Q: How does a nanobody grip a site where helices, a strand edge and a proline-bearing loop mix greasy side chains with charged ones? The target is an antibiotic biosynthesis monooxygenase from Pseudomonadota.

Target: MALHVIASLYLKPEHAEAAEAELRSMVAKTRTEPGNRRYDLFREQDGSPNLHLYEIYDDQAAFDAHLASPYFGEFRVKSADWFAAPPVIKVLSGIDVAE

Starting nanobody, numbered sequentially along the chain: QVQLVESGGGLVQAGGSLRLSCAASGLDFSMFLMAWFRRAPGKEREFVAAINLYDGSTYYADSVKGRFTISRDHAKNTVSLQMNSLRPEDTAVYYCAARQWLTESGLGYSDWYDYWGQGTRVTVSA

Computed backbone of the complex, before any changes:
Amino acid sequence: MALHVIASLYLKPEHAEAAEAELRSMVAKTRTEPGNRRYDLFREQDGSPNLHLYEIYDDQAAFDAHLASPYFGEFRVKSADWFAAPPVIKVLSGIDVAE
Amino acid sequence: QVQLVESGGGLVQAGGSLRLSCAASGLDFSMFLMAWFRRAPGKEREFVAAINLYDGSTYYADSVKGRFTISRDHAKNTVSLQMNSLRPEDTAVYYCAARQWLTESGLGYSDWYDYWGQGTRVTVSA
Repeated sequence: MALHVIASLYLKPEHAEAAEAELRSMVAKTRTEPGNRRYDLFREQDGSPNLHLYEIYDDQAAFDAHLASPYFGEFRVKSADWFAAPPVIKVLSGIDVAE
Repeated sequence: QVQLVESGGGLVQAGGSLRLSCAASGLDFSMFLMAWFRRAPGKEREFVAAINLYDGSTYYADSVKGRFTISRDHAKNTVSLQMNSLRPEDTAVYYCAARQWLTESGLGYSDWYDYWGQGTRVTVSA
């Protein structure tokens, strides 16, 4: 069924603004994907340079299409040295998810 | 510029051992997941093993568990694959790959790996 994803990006402070700008562009592009249901970008309230995403896809194939997109690939290359710790992606099955 | 260079391929008899190495340059070594993939003639590329270079966790395809061991050397920026009890079915070109996204999900998703080596050929004779 629907695939849920939580992604956490732990940015170096000097790259946090550039990372946010790139992710806002990716949000706009990802939301045009036929298989994407949600792509929300968050910052932490305490001013840390960390960014988080909550994503929903129709299925695994939809998520694979996102990962194969040229703009996701470009982001991974551009951001290669922006991280203070490795990005974390959790791919989740819903147990009790609001509609 | 990131480069991955494999070495250690060759011809070996069934039951033998071989050690592959992948030298990485141009990346922050501890921030990556590195993996070995292989492609046999006429087959699609398949996942073999991976190591999370940040925390040292290792992962293996079922077909190689107990026979292959992946390891890392931070001083030399290398990842190695020790292949024991080799079988003719292990004959393939072996590729080293790297991605900075360290989830254990999607280890076999070749599109998630941004950097690839040229491959090293392993032939296991009966």

A: It has to bury nonpolar surface while giving polar groups partners. All structures and binding outcomes here come from computation, not from measurement.

Q: What does the swap W112F do in the binder's CDR3?

A: Trp112 has no assignable contacts, since the start lacks a reliable pose. The swap is expected to enhance affinity greatly, giving a new working design. Phe112 rests against the target's Leu67, Phe72 and Arg76; in this version of the binder, the smaller ring may settle more easily.

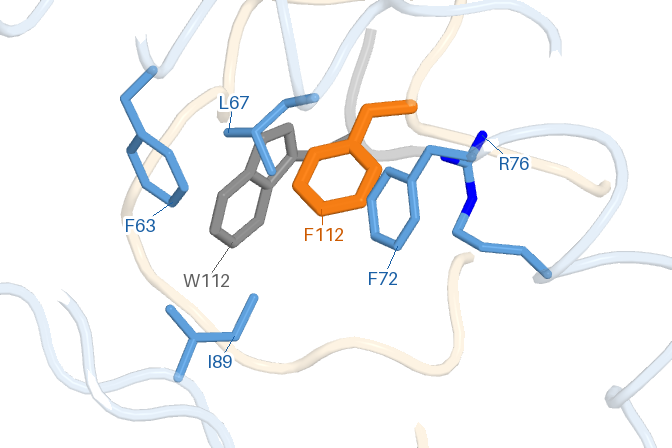
W112F near target Leu67, Phe72 and Arg76, with the old side chain gray, the new orange and target residues blue. Only one of the repeated predictions is pictured each time, with dashes for its possible hydrogen bonds; a bond that most other predictions lack is treated as absent in the text.

Q: And M31Y+S105E+F112W+D114F?

A: Besides Phe112's contacts, Met31 lies against target Ala85 and Pro86, Ser105 grazes Phe63, Leu67 and Val91, and Asp114 forms a salt bridge with Arg76. This candidate is computed to be strongly unfavorable. No dependable pose remains. Restoring tryptophan and removing the bridge are plausible causes, though neither is isolated.

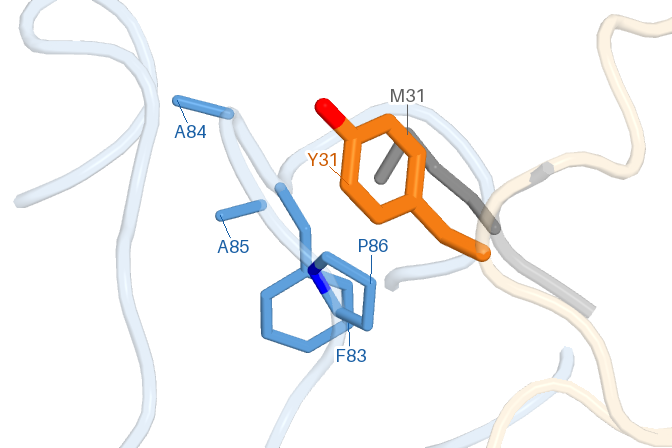
M31Y laid onto the earlier pose, beside target residues Phe83 to Pro86.

Q: What about F112H?

A: Phe112 touches target Leu67, Phe72 and Arg76. Histidine is expected to reduce affinity sharply. The pose becomes uncertain, probably because a polar ring suits this largely greasy patch poorly.

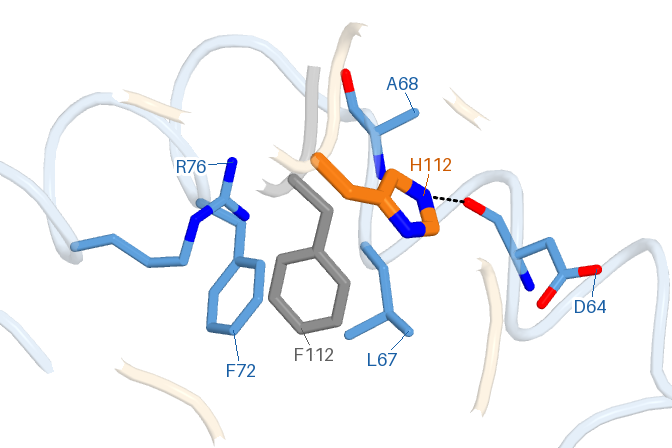
F112H near target Leu67, Phe72 and Arg76.

Q: How does Y54I fare in CDR2?

A: Tyr54 sits on target Pro86. Predicted affinity is essentially unchanged, and tyrosine stays. Isoleucine covers the same proline, suggesting that this contact needs no aromatic ring.

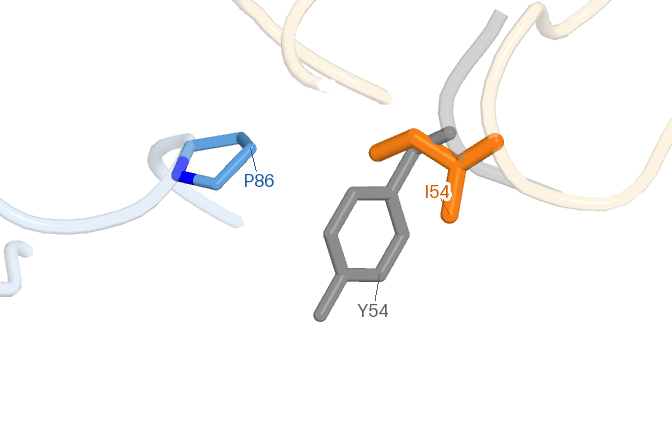
Y54I beside target Pro86.

Q: What happens with R99I+G106L+Y109R?

A: Binder Arg99 and Gly106 make no lasting contact, while Tyr109 touches and hydrogen-bonds to target Asp64. The combination is computed to be favorable and becomes the working design. Arg109 forms a salt bridge with Asp64, Leu106 brushes target Phe63 and Leu67, and Ile99 has no steady partner. Binder Leu102 gains a backbone hydrogen bond to Pro87, while Phe112 leaves Phe72 and Arg76. Charge pairing may help, but the credit cannot be divided.

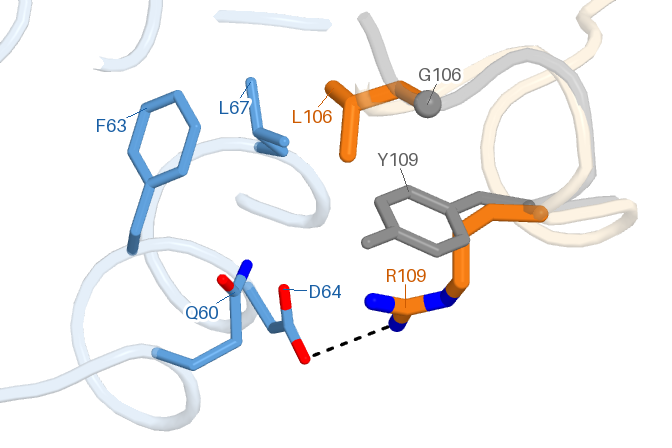
Y109R and G106L near target Phe63, Asp64 and Leu67, with the old binder laid onto the new pose.

Q: And Q100R?

A: Gln100 hydrogen-bonds to the backbone of target Ala80 and nestles against Ala80, Phe83 and Pro87. The swap is computed to be highly unfavorable. Arginine holds only Ala80, and binder Leu102 loses its backbone bond to Pro87. The longer, charged side chain probably unsettles the loop.

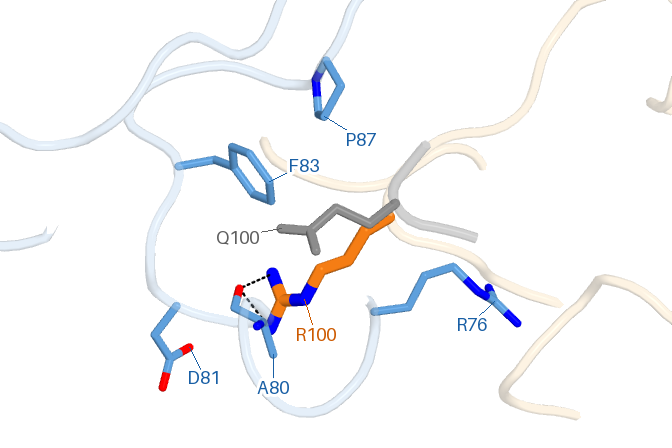
Q100R among target Ala80, Phe83 and Pro87.

Q: What comes of Y54F+W101I+T103V+F112I?

A: Trp101 fills a target pocket of Leu9, Phe72, Phe75, Arg76, Phe83, Pro87 and Ile89. Binder Tyr54 touches Ala85 and Pro86, Thr103 hydrogen-bonds to Ile89's backbone, and Phe112 meets Asp64 and Leu67. Together the swaps are expected to reduce affinity greatly. The pose shifts: Phe54 and Ile101 meet target Pro86, Val103 meets Leu67, and Ile112 makes a backbone hydrogen bond to Arg76. Emptying the pocket is one likely contributor.

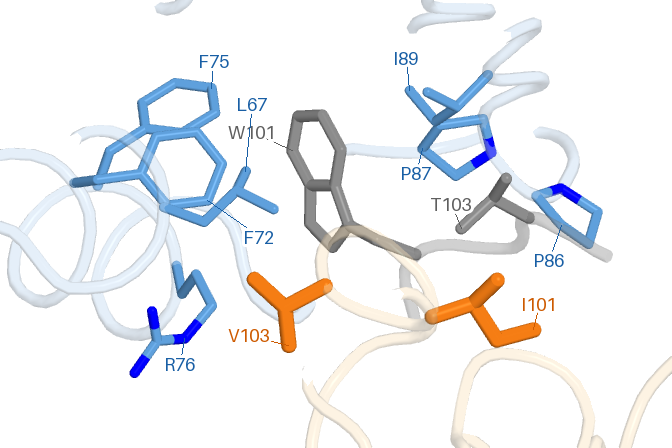
W101I and T103V with target Leu67, Phe72, Pro86 and Ile89.

Q: What about M31I in CDR1?

A: Met31 lies along target Ala84, Ala85 and Pro86. The swap is computed to be neutral and is not kept. Isoleucine touches Phe83, Ala85 and Pro86, apparently an even exchange of nonpolar contact.

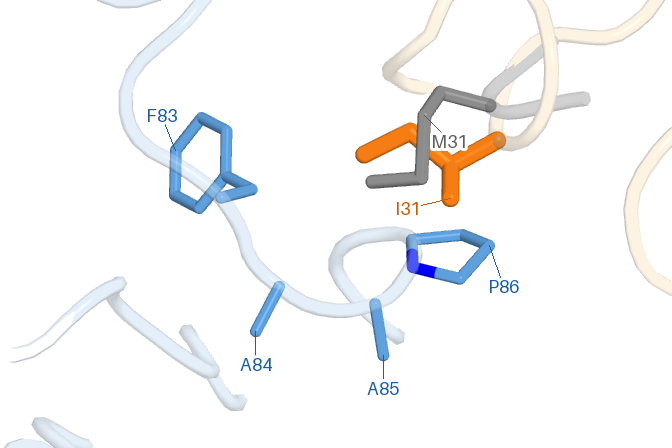
M31I beside target residues Phe83 to Pro86.

Q: How does W101Y compare with the working design?

A: Trp101 spans the target pocket from Leu9 to Ile89. Tyrosine is expected to reduce affinity. It retains Arg76, Pro87 and Ile89 but loses Leu9 and the phenylalanines, perhaps because it is smaller and brings a hydroxyl into greasy surroundings.

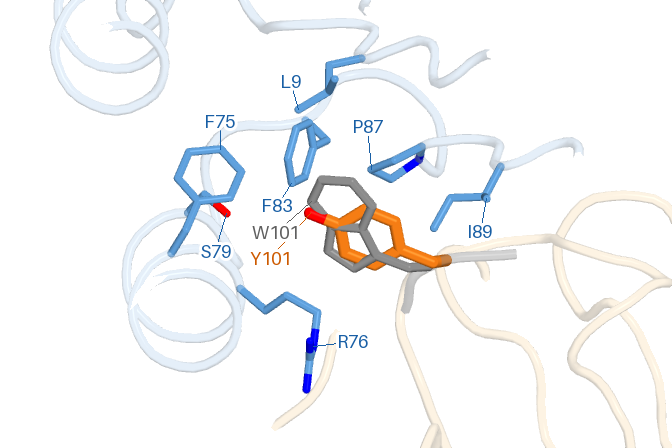
W101Y among target Leu9, Phe75, Arg76, Pro87 and Ile89.

Q: And W101F?

A: Replacing the same pocket-filling tryptophan with phenylalanine is computed to be unfavorable. The ring keeps most pocket contacts but misses target Leu9, so the indole's reach seems to matter even with no hydroxyl involved.

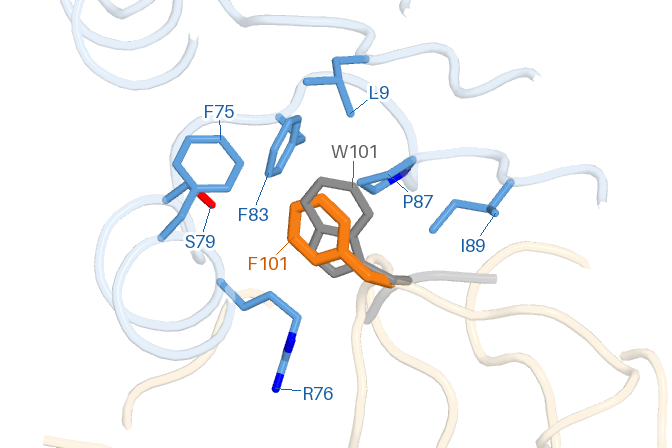
W101F among target Leu9, Phe75, Phe83 and Ile89.

Q: What does Q100F do?

A: Gln100 combines its bond to target Ala80 with contact on Phe83 and Pro87. This candidate is expected to reduce affinity severely. Phenylalanine still touches the latter pair but cannot make the bond, and binder Trp101 loses Leu9 and Phe75. With arginine's result, this suggests that both hydrogen bonding and fit count here.

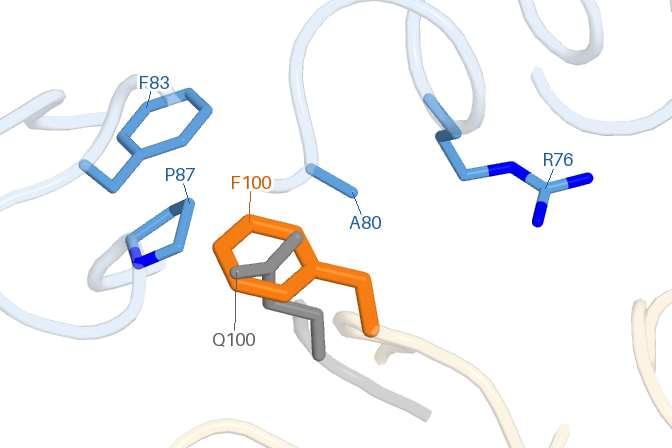
Q100F near target Ala80, Phe83 and Pro87.

Q: And L102Y?

A: Leu102 leans on target Pro86 and pairs its backbone with those of Pro87 and Ile89. Tyrosine is computed to be favorable and joins the working design. Yet it only grazes Ile89, while binder Asp28 gains a salt bridge to target Lys12. The local contacts do not explain the gain.

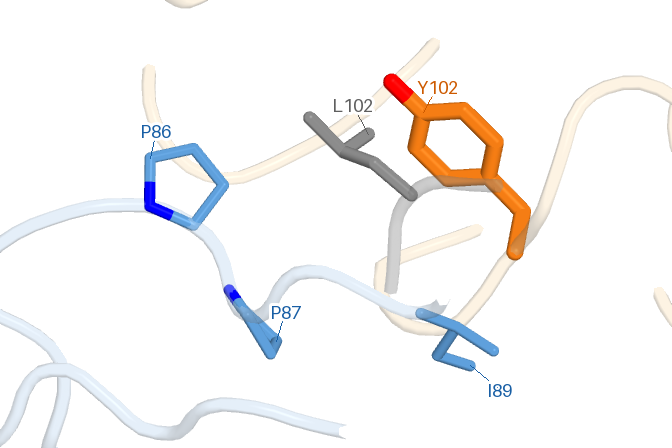
L102Y beside target Pro86, Pro87 and Ile89.

Q: How about W101M+Y102F+D114E?

A: Trp101 occupies the pocket, Tyr102 skims target Ile89, and Asp114 pairs with Arg76. The set is computed to be very unfavorable. Phe102 and Glu114 preserve those contacts, whereas Met101 misses target Leu9 and Arg76. Losing the indole probably contributes, as the single swaps there suggest.

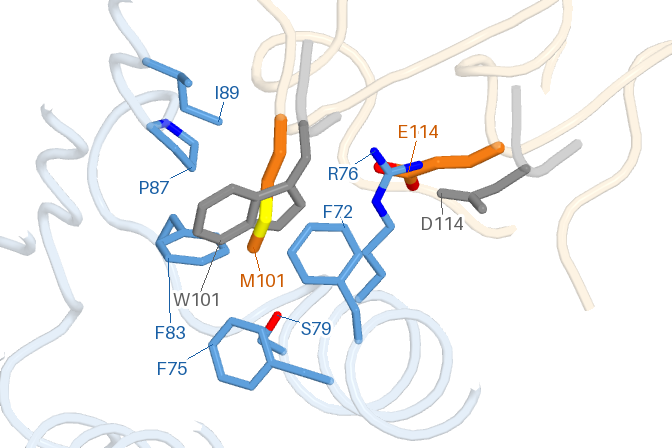
W101M and D114E with target Phe72, Phe75, Arg76 and Phe83.

Q: What happens with F32Y?

A: Phe32 makes only glancing contact with target Ala80. The swap is expected to reduce affinity. Tyrosine sits just as loosely, but binder Asp28 loses its bridge to Lys12, and Phe112 parts from Asp64, so the effect may be indirect.

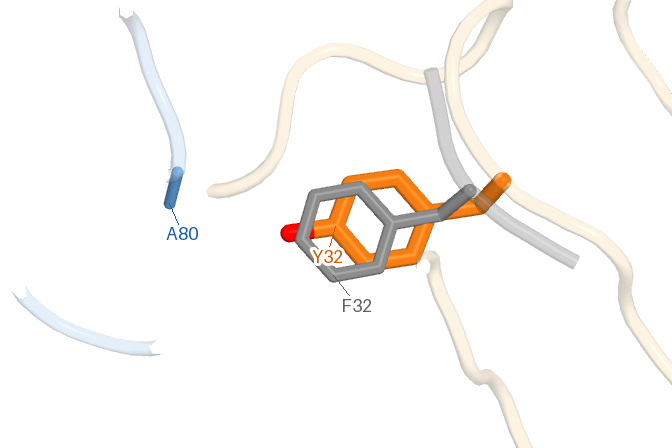
F32Y beside target Ala80.

Q: And S30I?

A: Ser30 scarcely reaches target Pro86. Expected affinity stays about level, and serine remains. Isoleucine scarcely reaches it either, so it probably buries little extra surface.

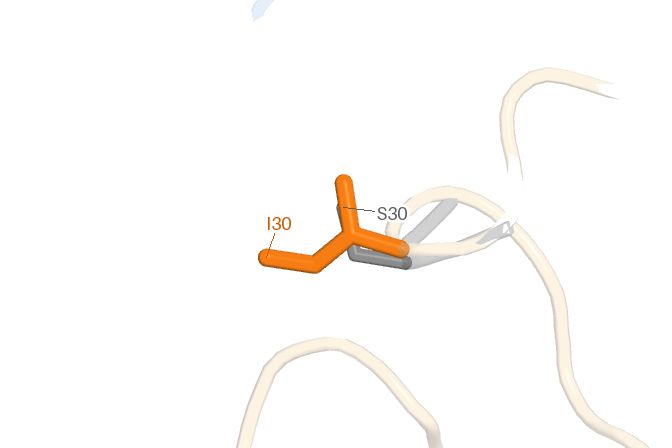
S30I, with no target residue near enough to draw.

Q: What does M31V+F32Y+L33I+F112W do?

A: Met31 lines target residues Phe83 to Pro86, Phe32 grazes Ala80, Leu33 has no steady partner, and Phe112 touches Asp64 and Leu67. This candidate is expected to enhance affinity and becomes the working design. Val31 meets target Ala85 and Pro86, Ile33 reaches Pro86, Tyr32 brushes Ala80 and Pro86, and Trp112 covers Leu67, Phe72 and Ile89. Binder Tyr102 now touches Val88 and pairs its backbone with Pro87 and Ile89. Tyr32 and Trp112 fare poorly in earlier settings, so their effects seem to depend on the surrounding sequence; no single swap can take the credit.

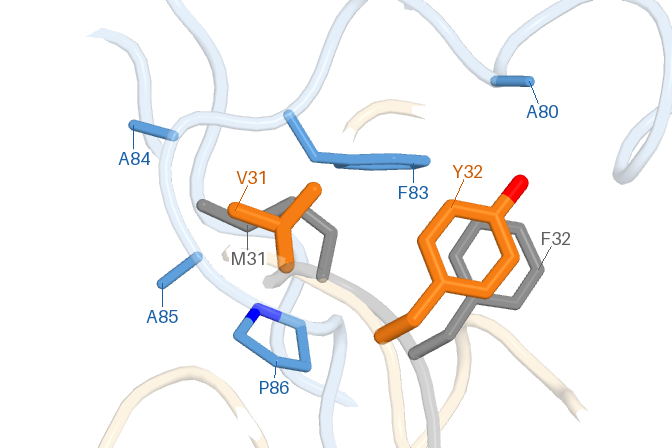
M31V and F32Y near target Ala80, Ala85 and Pro86.

Q: Which design comes out best overall?

A: That one, with predicted affinity far above the start's. It carries M31V+F32Y+L33I+R99I+L102Y+G106L+Y109R, and position 112 is tryptophan again.

Its sequence: QVQLVESGGGLVQAGGSLRLSCAASGLDFSVYIMAWFRRAPGKEREFVAAINLYDGSTYYADSVKGRFTISRDHAKNTVSLQMNSLRPEDTAVYYCAAIQWYTESLLGRSDWYDYWGQGTRVTVSA

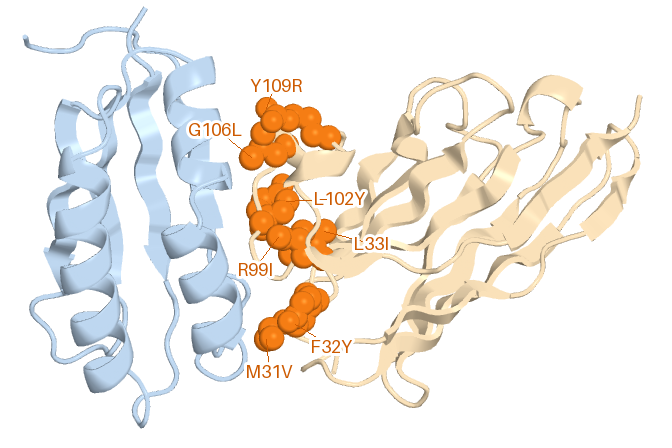
The final complex, target pale blue and binder pale orange, with side chains that differ from the start as orange spheres.

Q: So what does this target want from a binder?

A: The predictions favor a CDR3 with Trp101 filling the hydrophobic pocket, Gln100 bonding to target Ala80, and Tyr102 pairing its backbone along the strand edge. Binder Arg109 and Asp114 complement target Asp64 and Arg76. Position 112 favors a hydrophobic aromatic, phenylalanine or tryptophan according to context, while binder positions 31, 33 and 54 offer nonpolar surface around target Pro86. The predictions argue against shrinking Trp101, replacing Gln100 with arginine or phenylalanine, putting histidine at 112, or making F32Y alone.